Engineer: The target is a nickel transport protein from Alphaproteobacteria.

Target sequence: MTIRLTAVAVALLAAGAAHAHEPRKGPNGGTLVDAGAHHVELVASGTDVKVFVSDASDAPVAPDGFKGTAVVLVGGKPTRVTLAPAGGFLSGTLAAPTEGPVKGAVQLTGPDGKTSQAKFD

Starting antibody Fv, each chain numbered sequentially: VH: QVQLQQSGPRLVRPSQTLSLTCAISGDSISNNKAYWNWIRQSPSRGLEWLGYTYYLSRWENDYAVSVKSRITVNPDTSRNQFTLQLNSVTPEDTALYYCARYDYPRGFDYWGQGTLVTVSS VL: QSALTQPASVSGSPGQSITISCTGTSSDVGRMYGASWYQQHPDKAPKVLLYYVSKRASGVSSRFSGSKSGNTASLTISGLQAEDQADYHCSSRRYLPPHVFGGGTKLTVL

A model of the two together, with the target as the first chain:
Amino acid sequence: MTIRLTAVAVALLAAGAAHAHEPRKGPNGGTLVDAGAHHVELVASGTDVKVFVSDASDAPVAPDGFKGTAVVLVGGKPTRVTLAPAGGFLSGTLAAPTEGPVKGAVQLTGPDGKTSQAKFD
Amino acid sequence: QVQLQQSGPRLVRPSQTLSLTCAISGDSISNNKAYWNWIRQSPSRGLEWLGYTYYLSRWENDYAVSVKSRITVNPDTSRNQFTLQLNSVTPEDTALYYCARYDYPRGFDYWGQGTLVTVSS
Amino acid sequence: QSALTQPASVSGSPGQSITISCTGTSSDVGRMYGASWYQQHPDKAPKVLLYYVSKRASGVSSRFSGSKSGNTASLTISGLQAEDQADYHCSSRRYLPPHVFGGGTKLTVL
């Protein structure tokens, strides 16, 4: 049986030059993760979900022209939130407030039509 | 175009409350892409950011630590304006006061004309 | 307190280039948003020139450029003109939104 996982492991070793794989603290108090050509920071406080976008050099990217969805764990349940541009971030509203660190995922589609995903473990 | 027009008293006695008003034309105070700020300028301190009000799903405020115990910035949607209230003033609050719109992340792009406030007994 | 350090004054002759520095900390200028720059003529409100270190605001001449190294941001004005005589302010953001400003730099055009 050919192990594609072995070939994938070799490709992951190329990604082992991997300066950008470790999550880091974002400028807005959340976790900043890689999402293709962008970095994405998820911040949730109370019922507000804010998603900040930056480019590969960490320059802030205007949210205009982006759309997306977040799935956020609230009390252990996945809760889906539609994201829309606001004052320097994409905004969504939860039905109930969040407490503690936020886990979930964000899917963004940029003005160029390209979709990227970010996971917040 | 966006214009910010300031009004309020030029002279305030120590221990009293400084109140200034900033009227907005060409934009809405409820514009969720803009932050509405007060900034002051003096020879000894230069430019000093004081605080903002911002509308998302509710009004959010943030204030500089140096004045946080004495400052309130209040929106007035019916008049499309916002106010600065600074309590318990001293001569060290003498400054040229500006209101300004912040267009995240592009900066303070529109400023009021300035109001020179003297705090003196 | 003064959060960002700028020289009090700089001078240059028409046609020359000048550079104004703005030194902060790893908590502001050294962060990914860096610094912004404002020009202020006498008796006028400040006007934004640059944001995020080097991006020019709408309508700002390409003679204005910016850079950052570590915790120090720099504004460079090339092809200096008489109307560039003004005060220049840098600003930055901390981790949470409050803005901080430098003390300002007076540019004299000789």

Analyst: The structures and binding effects, however plausible, are computed rather than measured.

Engineer: Round 1 makes the replacements light M32L and P97E. Does the antibody attach better?

Analyst: No, it is predicted to attach less well. Light M32, in CDR-L1, rests against target P27, L32 and D58, while light P97 in CDR-L3 has no stable contact. The variant cannot be placed reliably, so the cause is unclear.

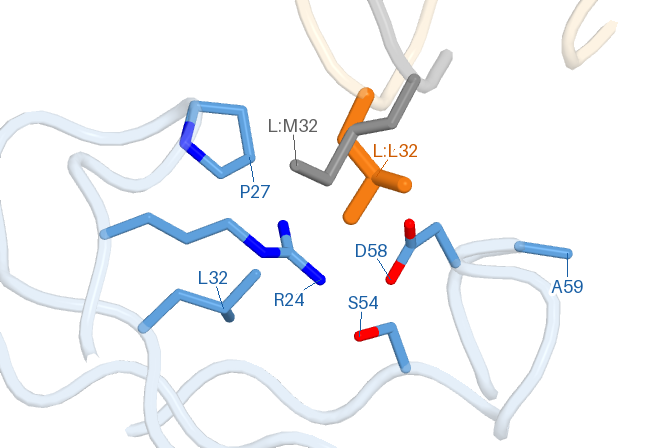
Light M32L near target P27, L32 and D58, with the old side chain gray, the new one orange and target residues blue. Here and below, any dashes link polar atoms that lie close in one sampled model; the text follows the consensus of the predictions, so the two can differ.

Engineer: How does predicted affinity change in round 2, with heavy E60N and light M32L, V53A and Y95H?

Analyst: It falls, so the starting design remains the template. Heavy E60 in CDR-H2 forms a salt bridge with target K50, which neutral asparagine cannot do. But light M32 and Y95 also touch the target, around P27, unlike light V53. The new pose is uncertain, and no replacement can be singled out.

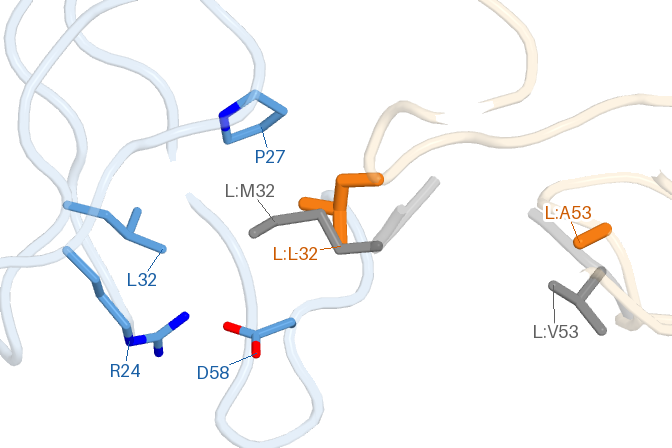
Light M32L and V53A, with target R24, P27, L32 and D58.

Engineer: What's the likely effect of round 3, heavy Y54F and Y104F?

Analyst: Likely a gain in binding, and this becomes the template. Both rings shed a hydroxyl. Heavy F54 in CDR-H2 gives up a hydrogen bond to the target G87 backbone but still lies against G87 and F89. Heavy F104 in CDR-H3 keeps target G88 and adds P60. Less polar rings may suit these loops, though neither replacement is isolated.

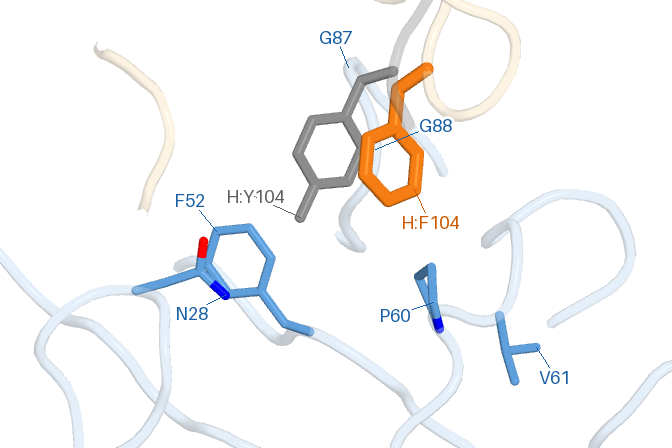
Heavy Y104F, with target P60, V61, G87 and G88.

Engineer: Does it attach better after round 4, heavy N32T and light L96Q?

Analyst: No, predicted attachment is far weaker. Heavy N32 in CDR-H1 touches target A86 and shares a backbone hydrogen bond with G87, while light L96 has no regular partner. Branched threonine might disturb that backbone fit, but no dependable pose confirms this.

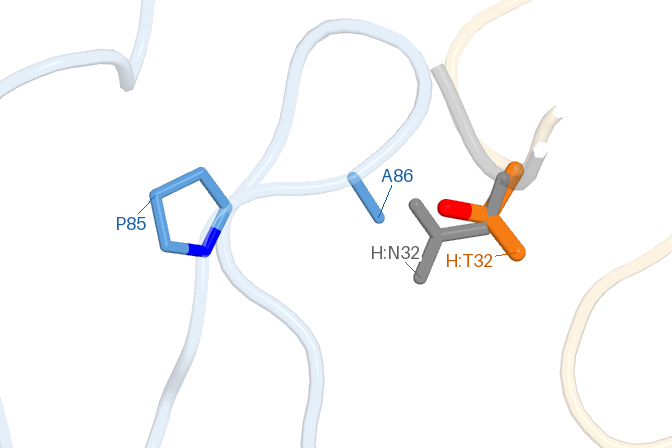
Heavy N32T, with target P85 and A86.

Engineer: Describe the affinity change in round 5: heavy E60Q and F104Y, light L96G and P97E.

Analyst: Predicted affinity falls steeply, and the pose is unresolved. The heavy replacements remove the charge facing target K50 and restore a hydroxyl near target P60. Neither light residue has a steady contact to lose.

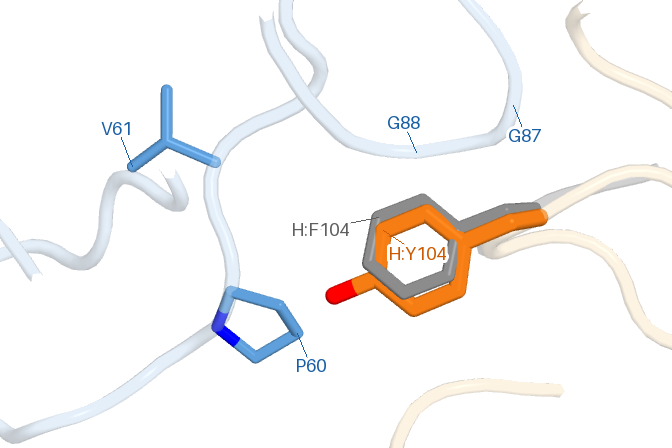
Heavy F104Y laid onto the template's pose, with target P60 and G88.

Engineer: What's likely in round 6, with heavy Y35Q and F104T plus light Y52I and R94V?

Analyst: Likely a large loss in binding. Aromatic rings disappear from heavy Y35 at target G87, heavy F104 at target P60 and G88, and light Y52 at target A59 and P60. Light R94 has no consistent contact. Smaller side chains may cover these loops poorly, though the new arrangement is uncertain.

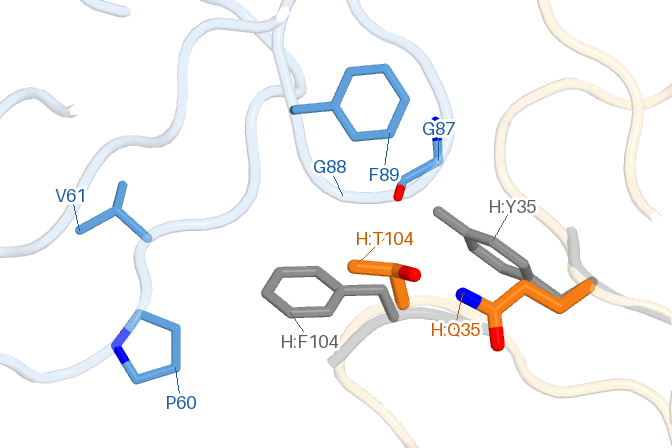
Heavy F104T and Y35Q laid onto the template's pose, with target P60, G87 and G88.

Engineer: Is attachment better in round 7, with heavy F54Y, E60Q and F104Y plus light M32T?

Analyst: No, it is predicted to be much worse, with no trustworthy pose. This undoes round 3, neutralizes the partner of target K50 and shortens the light side chain touching target P27.

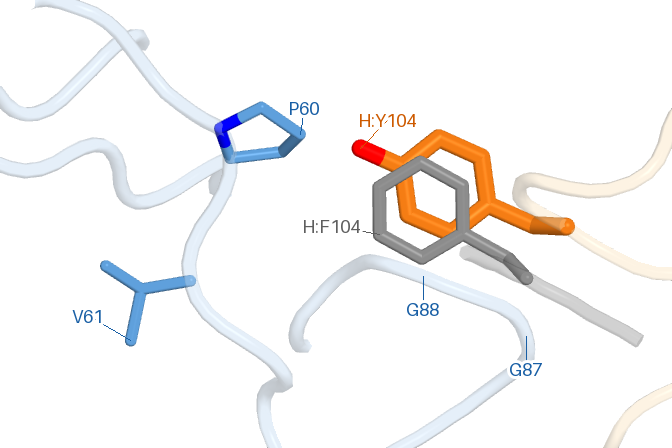
Heavy F104Y, with target P60, V61, G87 and G88.

Engineer: What happens to affinity in round 8, with heavy L56Y and E60Q plus light R94H and L96I?

Analyst: Predicted affinity drops sharply. Heavy L56 in CDR-H2 sits against target F89 and S91, where tyrosine might be too bulky, and heavy E60 again loses its charge. The light positions have no lasting contacts in the template, and the variant's placement is unclear.

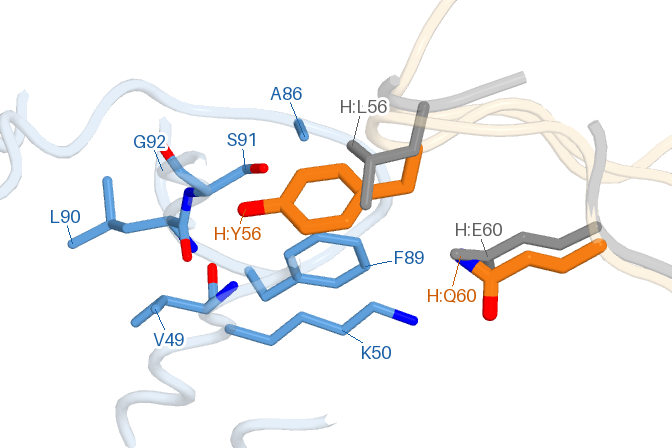
Heavy L56Y and E60Q laid onto the template's pose, with target K50, F89 and S91.

Engineer: What's the likely effect of heavy E60Q alone, in round 9?

Analyst: Likely a large loss in binding, with no reliable pose. Glutamine keeps glutamate's size but not its charge, suggesting that attraction to target K50 outweighs repulsion from D48 on the same strand. This replacement could be enough to explain rounds 5, 7 and 8.

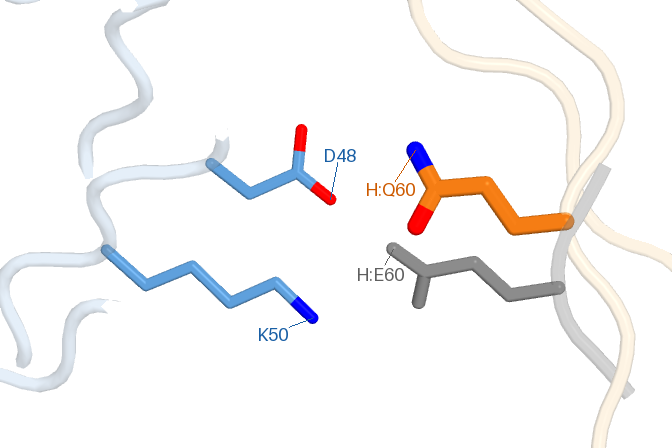
Heavy E60Q, with target D48 and K50.

Engineer: Does round 10, heavy F54Q and F104Y, improve attachment?

Analyst: No, the antibody is expected to attach far less well. Glutamine removes the ring against target G87 and F89, and tyrosine adds polarity near target P60. Either could matter, and the pose is too uncertain to tell.

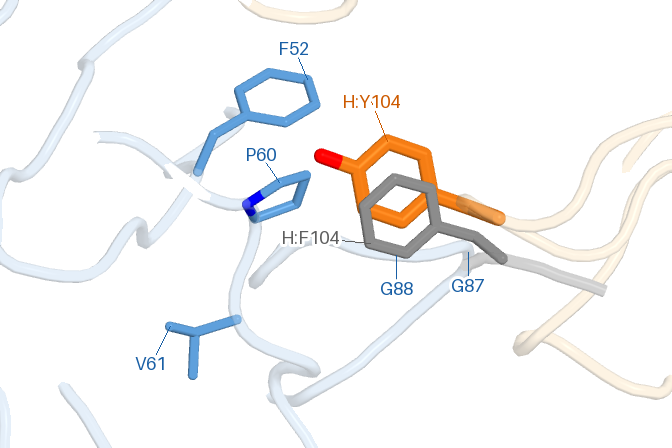
Heavy F104Y, with target F52, P60 and G88.

Engineer: How does affinity respond to light G34I in round 11?

Analyst: Predicted affinity rises greatly, making this the template. The CDR-L1 glycine has no stable contact, whereas isoleucine reaches target P60, plausibly filling a hydrophobic gap. The pose also shifts: heavy R58 trades its salt bridge with target D48 for one with E99 and hydrogen-bonds to S45. Heavy K33 loses its bridge to target D64, and light M32 leaves target P27.

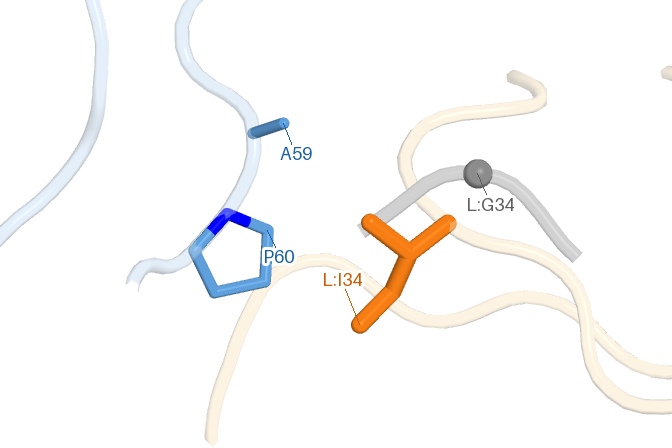
Light G34I, with the old binder laid onto the new pose beside target A59 and P60.

Engineer: What's likely from round 12, light R94P and Y95H?

Analyst: Likely no real change in binding, so the template stays. In CDR-L3, proline loses the arginine's salt bridge to target D58, but also its proximity to like-charged R24. Histidine keeps only target P27 from the tyrosine's broad footprint, which includes N28, F52 and backbone hydrogen bonds to V53 and S54. The contacts don't explain why this costs so little.

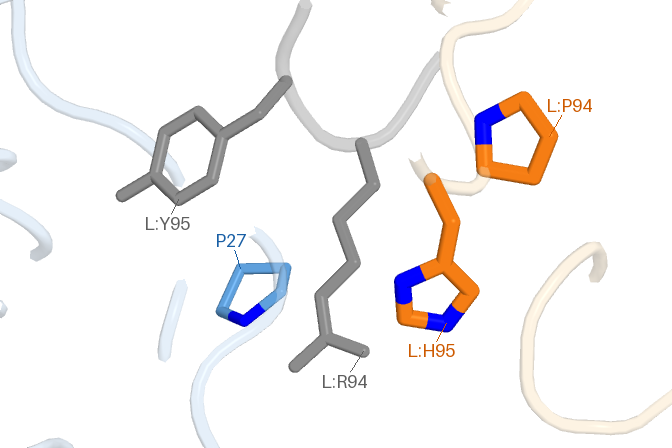
Light Y95H and R94P, with the old binder laid onto the new pose beside target P27.

Engineer: Does it attach better after round 13, light M32G, A57P, Y95G and P97R?

Analyst: Yes, it is predicted to attach better, and all four enter the template. Light G32 gains a backbone hydrogen bond with target S57, perhaps through glycine's flexibility. Light G95 and R97 only graze the area around target P27, and light position 57 stays out of contact. Elsewhere, light R31 bonds to the target A56 backbone and heavy K33 regains target D64. No single replacement can take the credit.

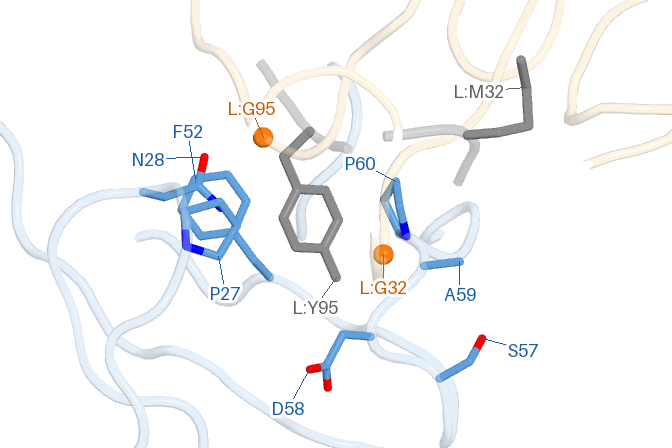
Light Y95G and M32G, with target P27, N28, S57 and D58.

Engineer: Describe the affinity change from heavy S57T in round 14.

Analyst: Predicted affinity holds steady, and the template keeps serine. Both side chains hydrogen-bond from CDR-H2 to target D48, and threonine's extra contact there brings no evident benefit.

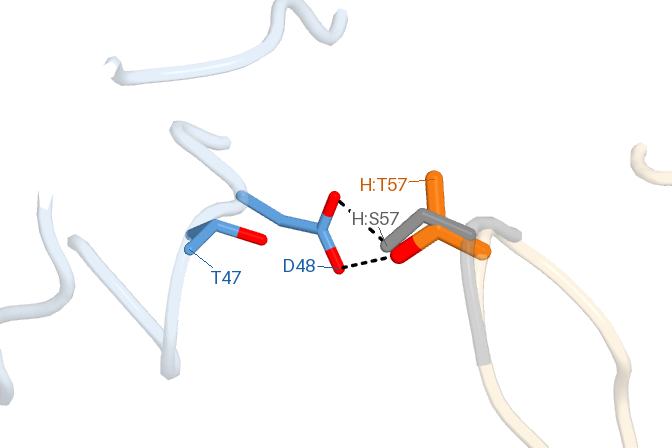
Heavy S57T, with target T47 and D48.

Engineer: What's the likely effect of round 15, heavy R58L and light Y52W?

Analyst: Likely a large loss in binding. Leucine in CDR-H2 abandons the arginine's links to target S45 and E99. Tryptophan in CDR-L2 touches target V61 but lacks the tyrosine's hydrogen bond to the P60 backbone. Salt bridges to target D58 and D64 also vanish, so lost polar pairing is a plausible cause.

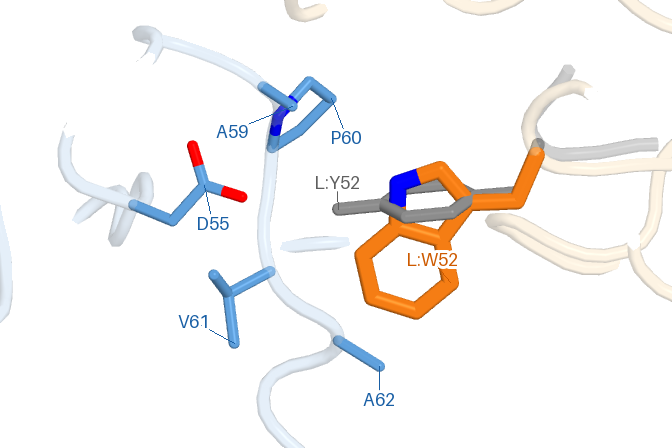
Light Y52W, with target A59, P60 and V61.

Engineer: Is attachment better after round 16, heavy R58Y and light G32Q?

Analyst: No, it is predicted to be weaker. Heavy Y58 merely brushes target T47 and D48 instead of holding S45 and E99. Light Q32 swaps the backbone bond to target S57 for glancing contacts, and light R94 loses its bridge to target D58. Either replacement may be responsible.

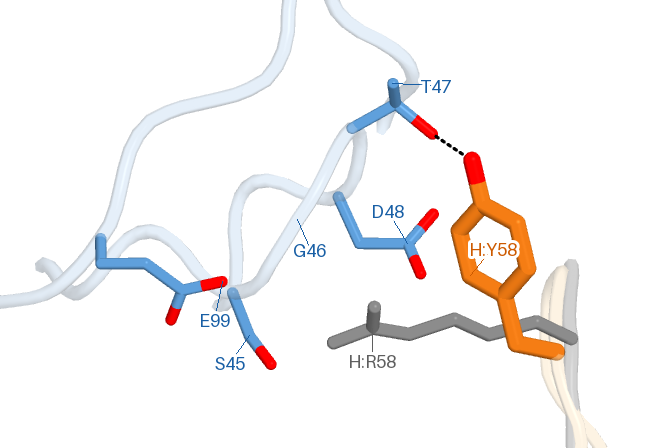
Heavy R58Y, with target S45, T47, D48 and E99.

Engineer: Which design is best overall?

Analyst: The round 13 template, predicted to bind far better than the start. It carries heavy Y54F and Y104F with light M32G, G34I, A57P, Y95G and P97R.

Its sequence is: VH: QVQLQQSGPRLVRPSQTLSLTCAISGDSISNNKAYWNWIRQSPSRGLEWLGYTFYLSRWENDYAVSVKSRITVNPDTSRNQFTLQLNSVTPEDTALYYCARYDFPRGFDYWGQGTLVTVSS VL: QSALTQPASVSGSPGQSITISCTGTSSDVGRGYIASWYQQHPDKAPKVLLYYVSKRPSGVSSRFSGSKSGNTASLTISGLQAEDQADYHCSSRRGLRPHVFGGGTKLTVL

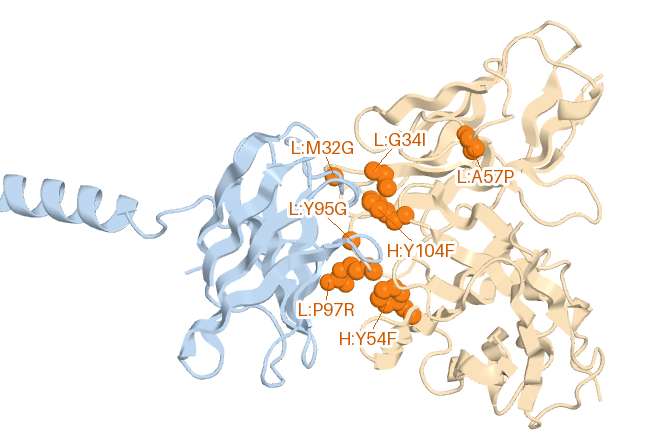
The final complex, with the target pale blue, the binder pale orange and side chains that differ from the start as orange spheres.

Engineer: What does this target want from a binder?

Analyst: The predictions most clearly favor a negative charge at heavy 60, facing target K50, and a hydrophobic isoleucine at light 34, against target P60. Single replacements support both.

Grouped replacements suggest phenylalanine at heavy 54 and 104 for the target's G87 to F89 and P60 loops, and arginine at heavy 58 for target S45 and E99. They also favor keeping heavy N32 and Y35 and light G32 and Y52, which hydrogen-bond to the target's backbone. Heavy 57 accepts serine or threonine, and light 95 seems not to need tyrosine.

Above all, the predictions argue against neutralizing heavy E60. More tentatively, they discourage removing the charge of heavy R58 or trading the rings on those loops for smaller side chains.